The binder covers a patch of Gp90 built from strands and loops, where aromatic and other nonpolar side chains lie beside charged residues and exposed backbone groups.

Target sequence: MRKIERQMNTAISNGVDFKSSNTEVISYTNSSDVFLHGNLIARIGETWIELFDGGWQTNTTKSRLNAILAEHGCGNECVFQKNFQWFVNINNGKNEMSTVPFFSGMRLN

Starting design, a helical minibinder of 84 residues: MKELLDSLTDSQRLNLYVVLALKADGDELDAIIAGLSEEDQRYVRRQYEESKKQEERNPEQFRKMLEMIIKSEEFQAFAKEVMQ

Co-folded model of the target and the binder:
Amino acid sequence: MRKIERQMNTAISNGVDFKSSNTEVISYTNSSDVFLHGNLIARIGETWIELFDGGWQTNTTKSRLNAILAEHGCGNECVFQKNFQWFVNINNGKNEMSTVPFFSGMRLN
Amino acid sequence: MKELLDSLTDSQRLNLYVVLALKADGDELDAIIAGLSEEDQRYVRRQYEESKKQEERNPEQFRKMLEMIIKSEEFQAFAKEVMQ
Repeated sequence: MRKIERQMNTAISNGVDFKSSNTEVISYTNSSDVFLHGNLIARIGETWIELFDGGWQTNTTKSRLNAILAEHGCGNECVFQKNFQWFVNINNGKNEMSTVPFFSGMRLN
Repeated sequence: MKELLDSLTDSQRLNLYVVLALKADGDELDAIIAGLSEEDQRYVRRQYEESKKQEERNPEQFRKMLEMIIKSEEFQAFAKEVMQ
């Protein structure tokens, strides 16, 4: 996990605002929004996470999303690329994993 | 087929509503989601619009992604249940 991603995750966990370089967290009462280069890439609620590609499916965006999922997800969830397509491994909360195509704005819980 | 749908999370089901609305090119969106809570209807409408923006930015990648979902057993079972 990159230093900036650890700082991002700490801000999400503590419910505080954070901004450094290209990464920003805006904290609300029951959720956090995460921006990369000013584009929304994630929303973290109490029982759900929403994933966005910020308009571009870059390696940096994928790295931020995977850091978020590693800290705040249901375990073993990740975004990965195969054959130029993004996919998500989803944990249904019963340790049953499924792989689905990524689409921007998709919700996990 | 019912057991396949029962393994889906609530969010996975909502995402399939979005795909169904996209497949119908938006004309049936209100009818498709009418049985959902107001909160879930707002999510599906918001996500439908986000998906349309994604399609405009990268049409080929979006079409390939959508085709993979539409061909899945989960989506086919879901579409039969909802559109009956």

All structures and binding effects here are model predictions, and experiments might show otherwise. Each step makes replacements in the incumbent, the best binder so far, and they carry forward only when the variant displaces it.

## Step 1

The first replacements are p.Ser11Glu, p.Tyr43Trp and p.Glu49Ser. Ser11 touches target Arg107, Leu108 and Asn109, Tyr43 hydrogen-bonds to that arginine's backbone, and Glu49 has no steady partner. With these introduced, predicted affinity falls sharply. No reliable pose emerges, but two larger side chains may crowd the target's C-terminal end.

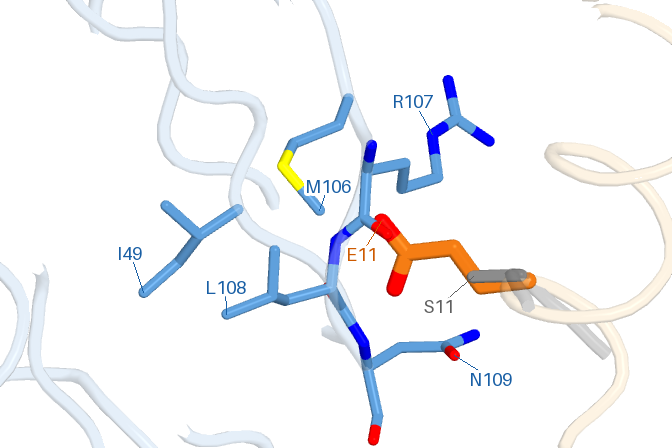
Binder p.Ser11Glu overlaid on the earlier pose near target Arg107 and Asn109, with the old side chain gray, the new orange and target residues blue. The close-ups each come from a single predicted structure, whose polar contacts are dashed; the text follows the consensus of the predictions, so the two can differ.

## Step 2

Here p.Asn15Glu and p.Tyr43Val replace two residues that hydrogen-bond to the backbone of target Arg107. The modelled complex is likely far looser than the incumbent's. Its geometry is uncertain, though neither new side chain normally donates a hydrogen bond, which may matter here.

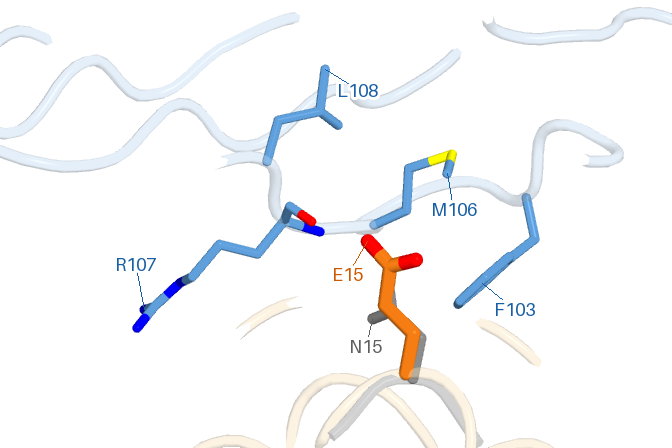
Binder p.Asn15Glu overlaid on the earlier pose near target Phe103 and Arg107.

## Step 3

This step pairs p.Tyr43Gln, beside target Arg107, with p.Met65Tyr, where methionine rests on target Phe103. Compared with the incumbent, predicted affinity is about unchanged. Gln43 hydrogen-bonds to target Arg107, and Tyr65 to target Gln57 and the Trp86 backbone. Binder Asn15 and Gln47 lose contact with target Phe103, perhaps offsetting those gains.

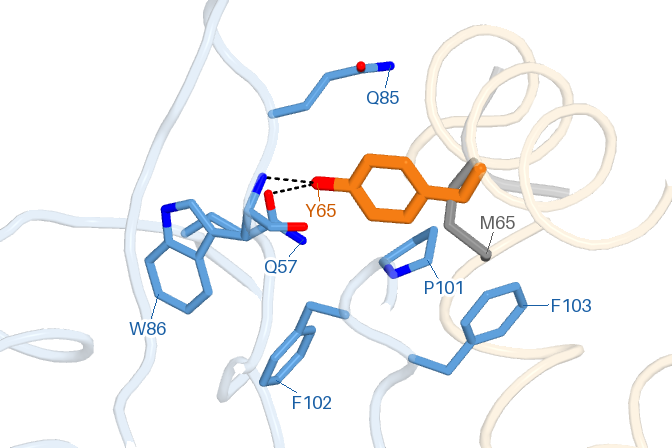
Binder p.Met65Tyr with target Gln57, Trp86 and Phe103.

## Step 4

The replacements are p.Gln12Glu, p.Arg46Lys and p.Arg57Met. Gln12 touches target Ile90 and Ser98, while the arginines form salt bridges with target Glu50 and Asp53, respectively. Following these changes, the binder is predicted to bind far more weakly. It cannot be placed reliably, so disturbed charge pairing is only a possible cause.

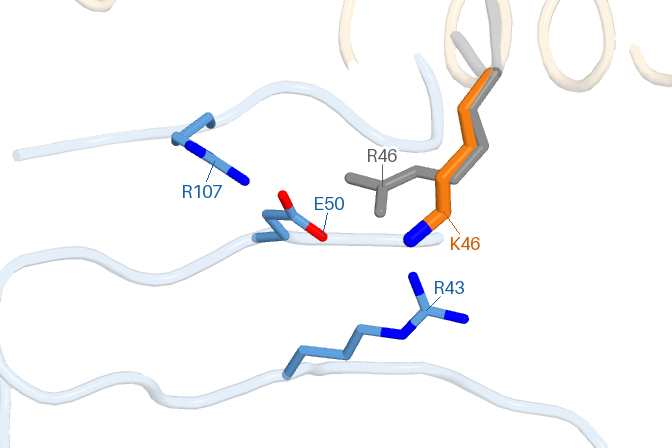
Binder p.Arg46Lys overlaid on the earlier pose near target Arg43, Glu50 and Arg107.

## Step 5

Next come p.Asp6Ile, p.Gln47Ser and p.Met65Trp. Asp6 has no steady partner, whereas Gln47 and Met65 both lie against target Phe103. This variant's computed binding is weaker than the incumbent's. Tryptophan may be too bulky here, but there is no dependable pose to check.

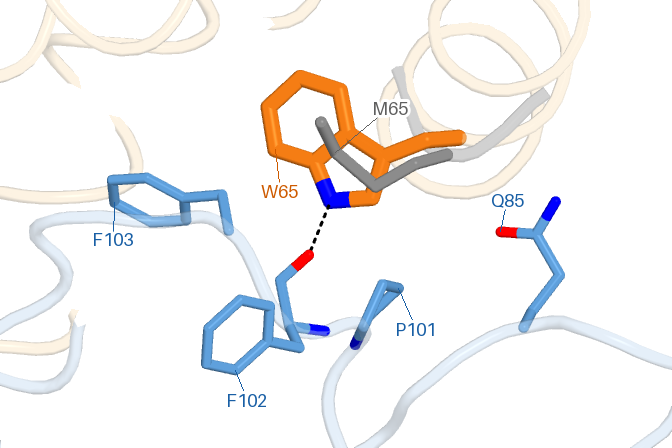
Binder p.Met65Trp with target Pro101 and Phe103.

## Step 6

Both p.Asn15Ala and p.Met65Leu alter residues touching target Phe103. With them introduced, predicted affinity holds about steady. Ala15 loses the asparagine's contacts, while Leu65 covers target Pro101 and Phe103, and binder Phe62 and Ile69 also reach that phenylalanine. Extra nonpolar packing may compensate for the lost hydrogen bond.

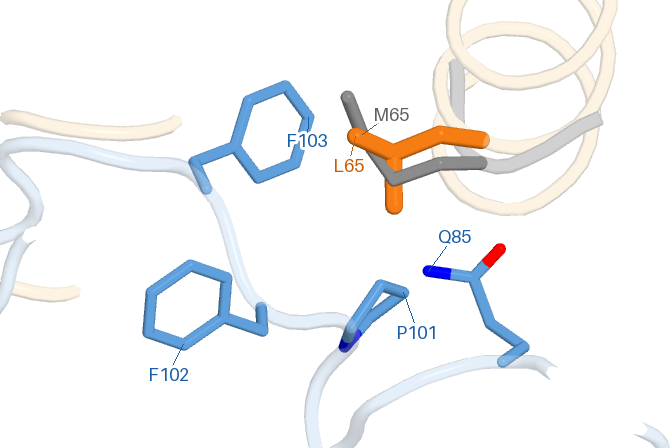
Binder p.Met65Leu with target Pro101 and Phe103.

## Step 7

Helix 4 receives p.Gln47Met, p.Glu50Lys and p.Ser51Thr. Binder Gln47 and Glu50 hydrogen-bond to target Ser104, and Ser51 grazes target Phe103. The modelled complex is likely much looser than the incumbent's. Its arrangement is unresolved, but losing both polar partners of the target serine could be responsible.

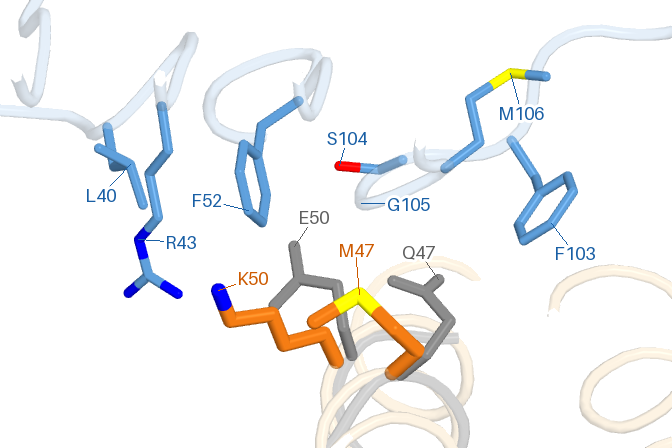
Binder p.Gln47Met and p.Glu50Lys overlaid on the earlier pose near target Phe52 and Ser104.

## Step 8

In helix 2, p.Ser11Gly removes a side chain hydrogen-bonded to target Asn109, and p.Leu16Tyr changes one without steady contact. Compared with the incumbent, this binder shows a predicted gain in affinity, and both replacements carry forward. Gly11 only brushes the target and Tyr16 stays unengaged, but Asn15 now meets target Met106 and Tyr43 meets target Glu50. Glycine may let the helix settle closer, although neither replacement is tested alone.

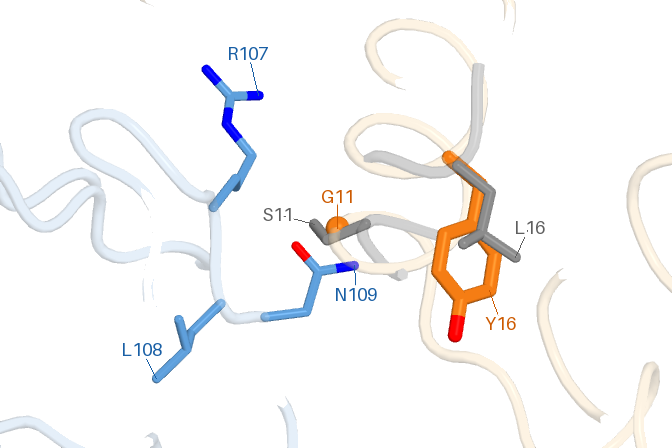
Binder p.Ser11Gly and p.Leu16Tyr with target Arg107, Leu108 and Asn109.

## Step 9

This step combines p.Thr9Asn, p.Asp10Glu and p.Asn15Ala. Thr9 rests on target Asn92, Asp10 skims target Asn109, and Asn15 engages target Phe103, Met106 and Arg107. Following these changes, predicted binding is far weaker, with no trustworthy pose. Ala15 is tolerated alongside Leu65 in step 6, so its companions or the changed background probably matter.

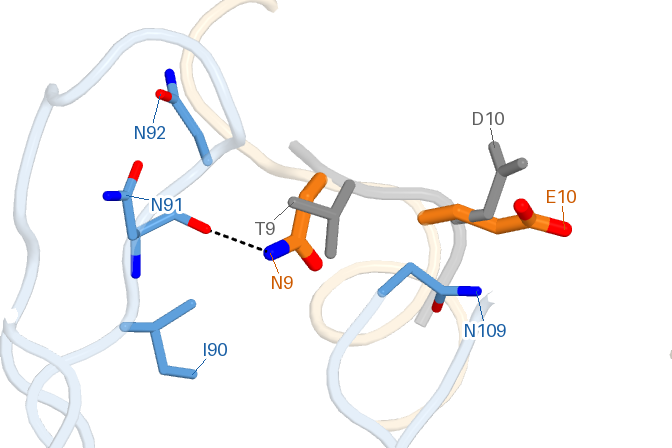
Binder p.Thr9Asn and p.Asp10Glu with target Asn92 and Asn109.

## Step 10

The replacements are p.Gln12Met, p.Leu29Met and p.Gln47Gly. Gln12 touches target Ile90, Leu29 has no steady partner, and Gln47 contacts target Phe103 through Gly105. This variant's computed binding is stronger, and it becomes the incumbent. Met12 lies against target Val100, while Met29 and Gly47 make no lasting contact, and binder Glu50 regains target Phe52. Methionine plausibly suits the nonpolar valine, but the credit cannot be apportioned.

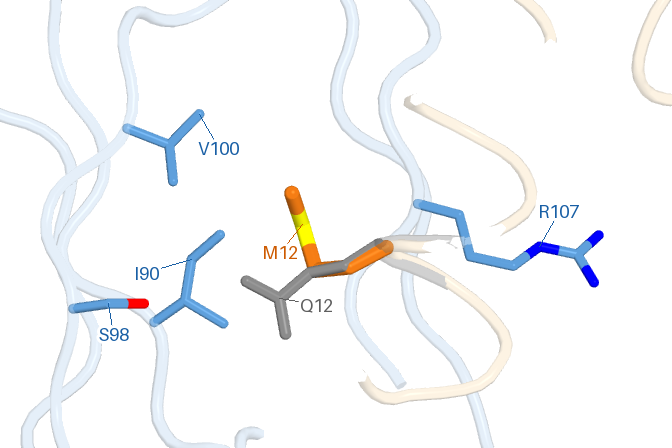
Binder p.Gln12Met with target Ile90 and Val100.

## Step 11

Here p.Asp10His joins p.Gln54Lys and p.Gln61Leu. Asp10 grazes target Asn109, Gln54 hydrogen-bonds to the target Ser104 backbone, and Gln61 bonds to target Gln57, Phe84 and Gln85. With these introduced, predicted affinity falls steeply. No clear pose results, and the loss of the glutamines' side-chain hydrogen bonds is a plausible cause.

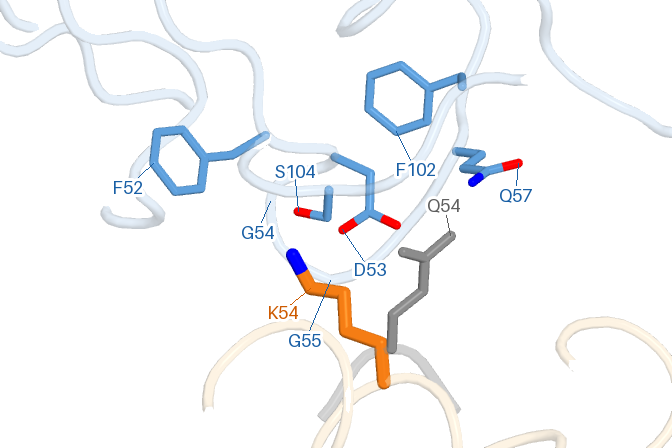
Binder p.Gln54Lys overlaid on the earlier pose near target Asp53 and Ser104.

## Step 12

Now p.Gln61Ala removes that same hydrogen-bonding amide, alongside p.Tyr48Lys and p.Leu66Ala at positions without steady target contact. The modelled complex is likely looser than the incumbent's. Ala61 scarcely reaches target Gln85. Lost hydrogen bonds may explain this, though the other replacements could disturb the binder's own packing.

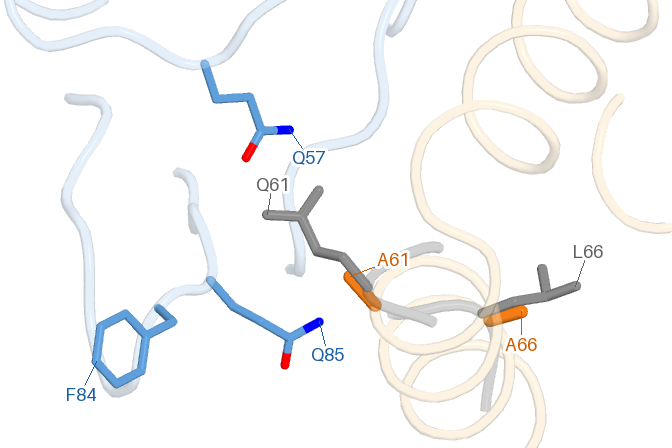
Binder p.Gln61Ala and p.Leu66Ala with target Gln57, Phe84 and Gln85.

## Step 13

This step tries p.Tyr43Gln with p.Asn58Leu and p.Lys71Ala. Tyr43 contacts target Glu50, Gly105 and Arg107, while the others lack steady partners. Compared with the incumbent, the variant gains predicted affinity, and all three replacements are kept. Gln43 hydrogen-bonds to target Glu50 and Arg107, loop residue Leu58 leans on target Gln57, and Ala71 remains unengaged. Binder Arg57 loses its salt bridge. An amide can both donate and accept hydrogen bonds, which may suit the target's charged pair, but Gln43 brings no net gain in step 3, so context probably counts.

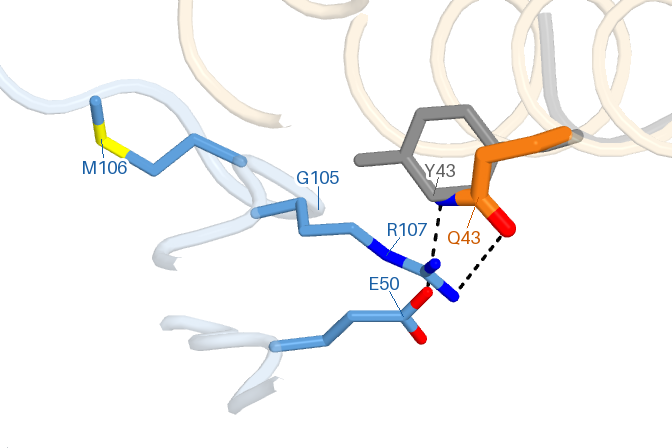
Binder p.Tyr43Gln with target Glu50 and Arg107.

## Step 14

Both p.Asn15His and p.Gln61Val replace amides that hydrogen-bond to target backbone, at Arg107 and Phe84 respectively. Following them, the binder is expected to bind much more weakly. Its placement is uncertain, but histidine may fit poorly, and valine's side chain cannot hydrogen-bond.

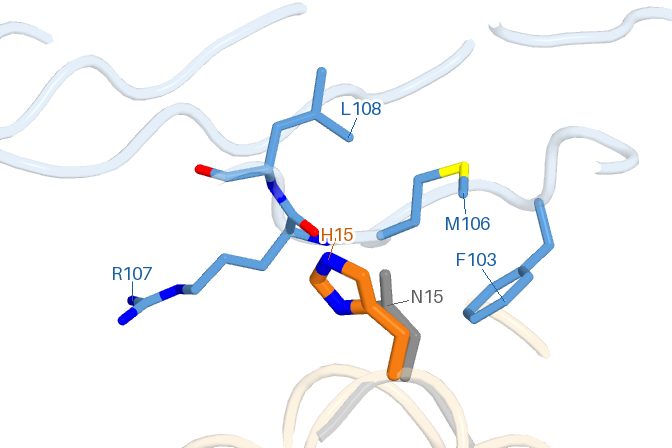
Binder p.Asn15His overlaid on the earlier pose near target Phe103, Met106 and Arg107.

## Step 15

Next are p.Asp10Glu, p.Ile33Val and p.Glu56Ala. Of the old residues, only Asp10 reaches the target, lightly, at Asn109. This variant's computed binding is weaker than the incumbent's. Glu10 keeps that light touch, and binder Arg57 regains its salt bridge with target Asp53, so the contacts do not explain the loss.

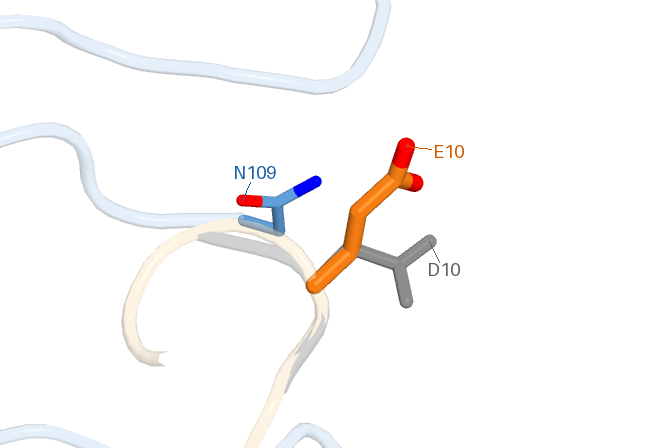
Binder p.Asp10Glu with target Asn109.

## Step 16

The replacements are p.Thr9Gln, p.Glu50Thr and p.Met65Ser. Thr9 touches target Asn92, binder Glu50 hydrogen-bonds to target Ser104, and Met65 covers target Pro101 and Phe103. With these introduced, predicted affinity drops greatly, leaving no convincing pose. Threonine may fall short of the target serine, and small, polar Ser65 may leave the rings uncovered.

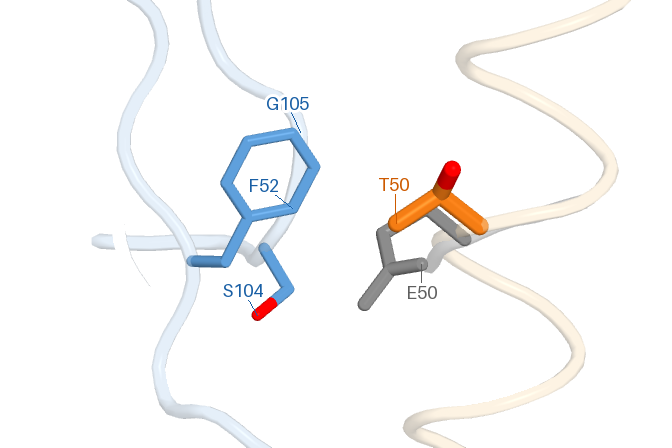
Binder p.Glu50Thr with target Phe52, Ser104 and Gly105.

## Step 17

Here p.Asn15Leu, p.Gln61His and p.Met65Val alter partners of target Arg107, Gln57 and Phe103, respectively. The modelled complex is likely far looser than the incumbent's. Without a settled pose, the loss of two amides and of methionine's reach is only a tentative explanation.

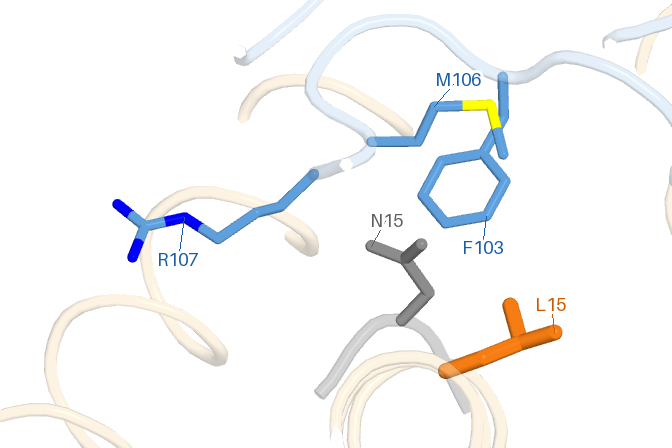
Binder p.Asn15Leu overlaid on the earlier pose near target Phe103, Met106 and Arg107.

## Step 18

This step combines p.Arg57Ser, p.Met68His and p.Ile69Val. Arg57 touches target Gly55, Met68 spans target Gln85, Phe87 and Pro101, and Ile69 covers target Pro101 and Phe103. Compared with the incumbent, the variant shows a large predicted loss of affinity. His68 loses target Gln85, Val69 loses target Phe103, and binder Glu50 releases target Ser104. Thinner nonpolar packing probably contributes.

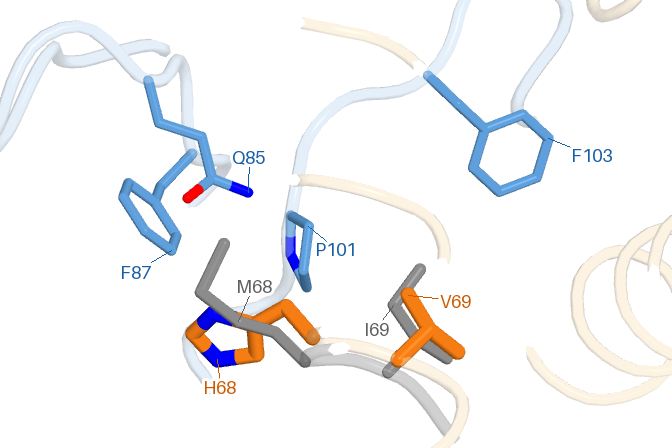
Binder p.Met68His and p.Ile69Val with target Phe87, Pro101 and Phe103.

## Step 19

The replacements are p.Gly11Ala, p.Leu58Val and p.Ile69Leu. Gly11's backbone hydrogen-bonds to target Asn109, Leu58 touches target Gln57, and Ile69 rests on target Pro101 and Phe103. Following these changes, predicted binding is far weaker. No reliable pose is found, but such conservative changes suggest that shape matters at one or more of these sites.

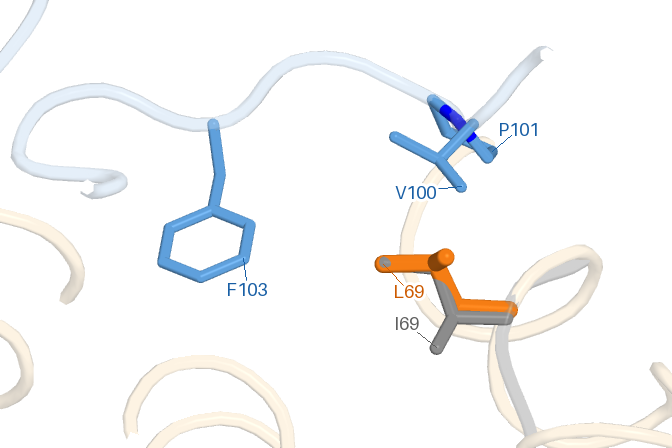
Binder p.Ile69Leu overlaid on the earlier pose near target Pro101 and Phe103.

## The resulting design

The best design is the incumbent from step 13, predicted to bind far better than the start. It carries p.Ser11Gly, p.Gln12Met, p.Leu16Tyr, p.Leu29Met, p.Tyr43Gln, p.Gln47Gly, p.Asn58Leu and p.Lys71Ala.

Final sequence: MKELLDSLTDGMRLNYYVVLALKADGDEMDAIIAGLSEEDQRQVRRGYEESKKQEERLPEQFRKMLEMIIASEEFQAFAKEVMQ

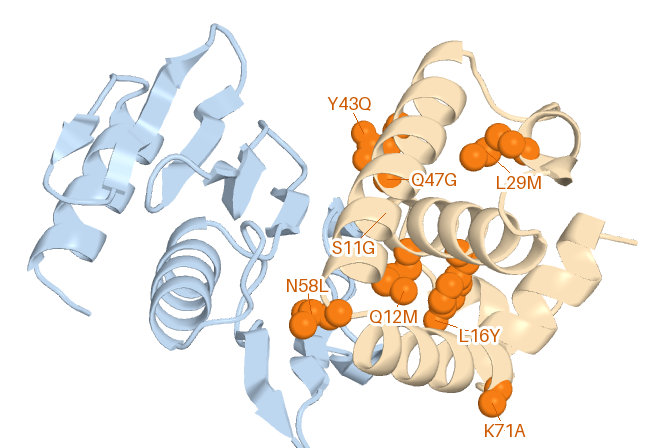
The whole final complex, with the target pale blue, the binder pale orange and side chains that differ from the start as orange spheres.

## What Gp90 wants from a binder

The predictions favor nonpolar side chains at binder positions 65, 68 and 69, covering target Phe87, Pro101 and Phe103, with Met12 against target Ile90 and Val100. Position 65 also accepts leucine or tyrosine in the combinations tried. Around this patch they favor hydrogen-bonding residues: Asn15, Gln54 and Gln61 toward target backbone, Gln43 toward target Glu50 and Arg107, and binder Glu50 toward target Ser104. Glycine appears to suit binder positions 11 and 47.

They disfavor variants that remove the amide at binder position 61, put lysine or threonine at 50, enlarge residue 11, or put small or polar residues such as Ser65, His68 and Val69 over the nonpolar patch. Because every step changes several residues, each of these preferences remains an inference.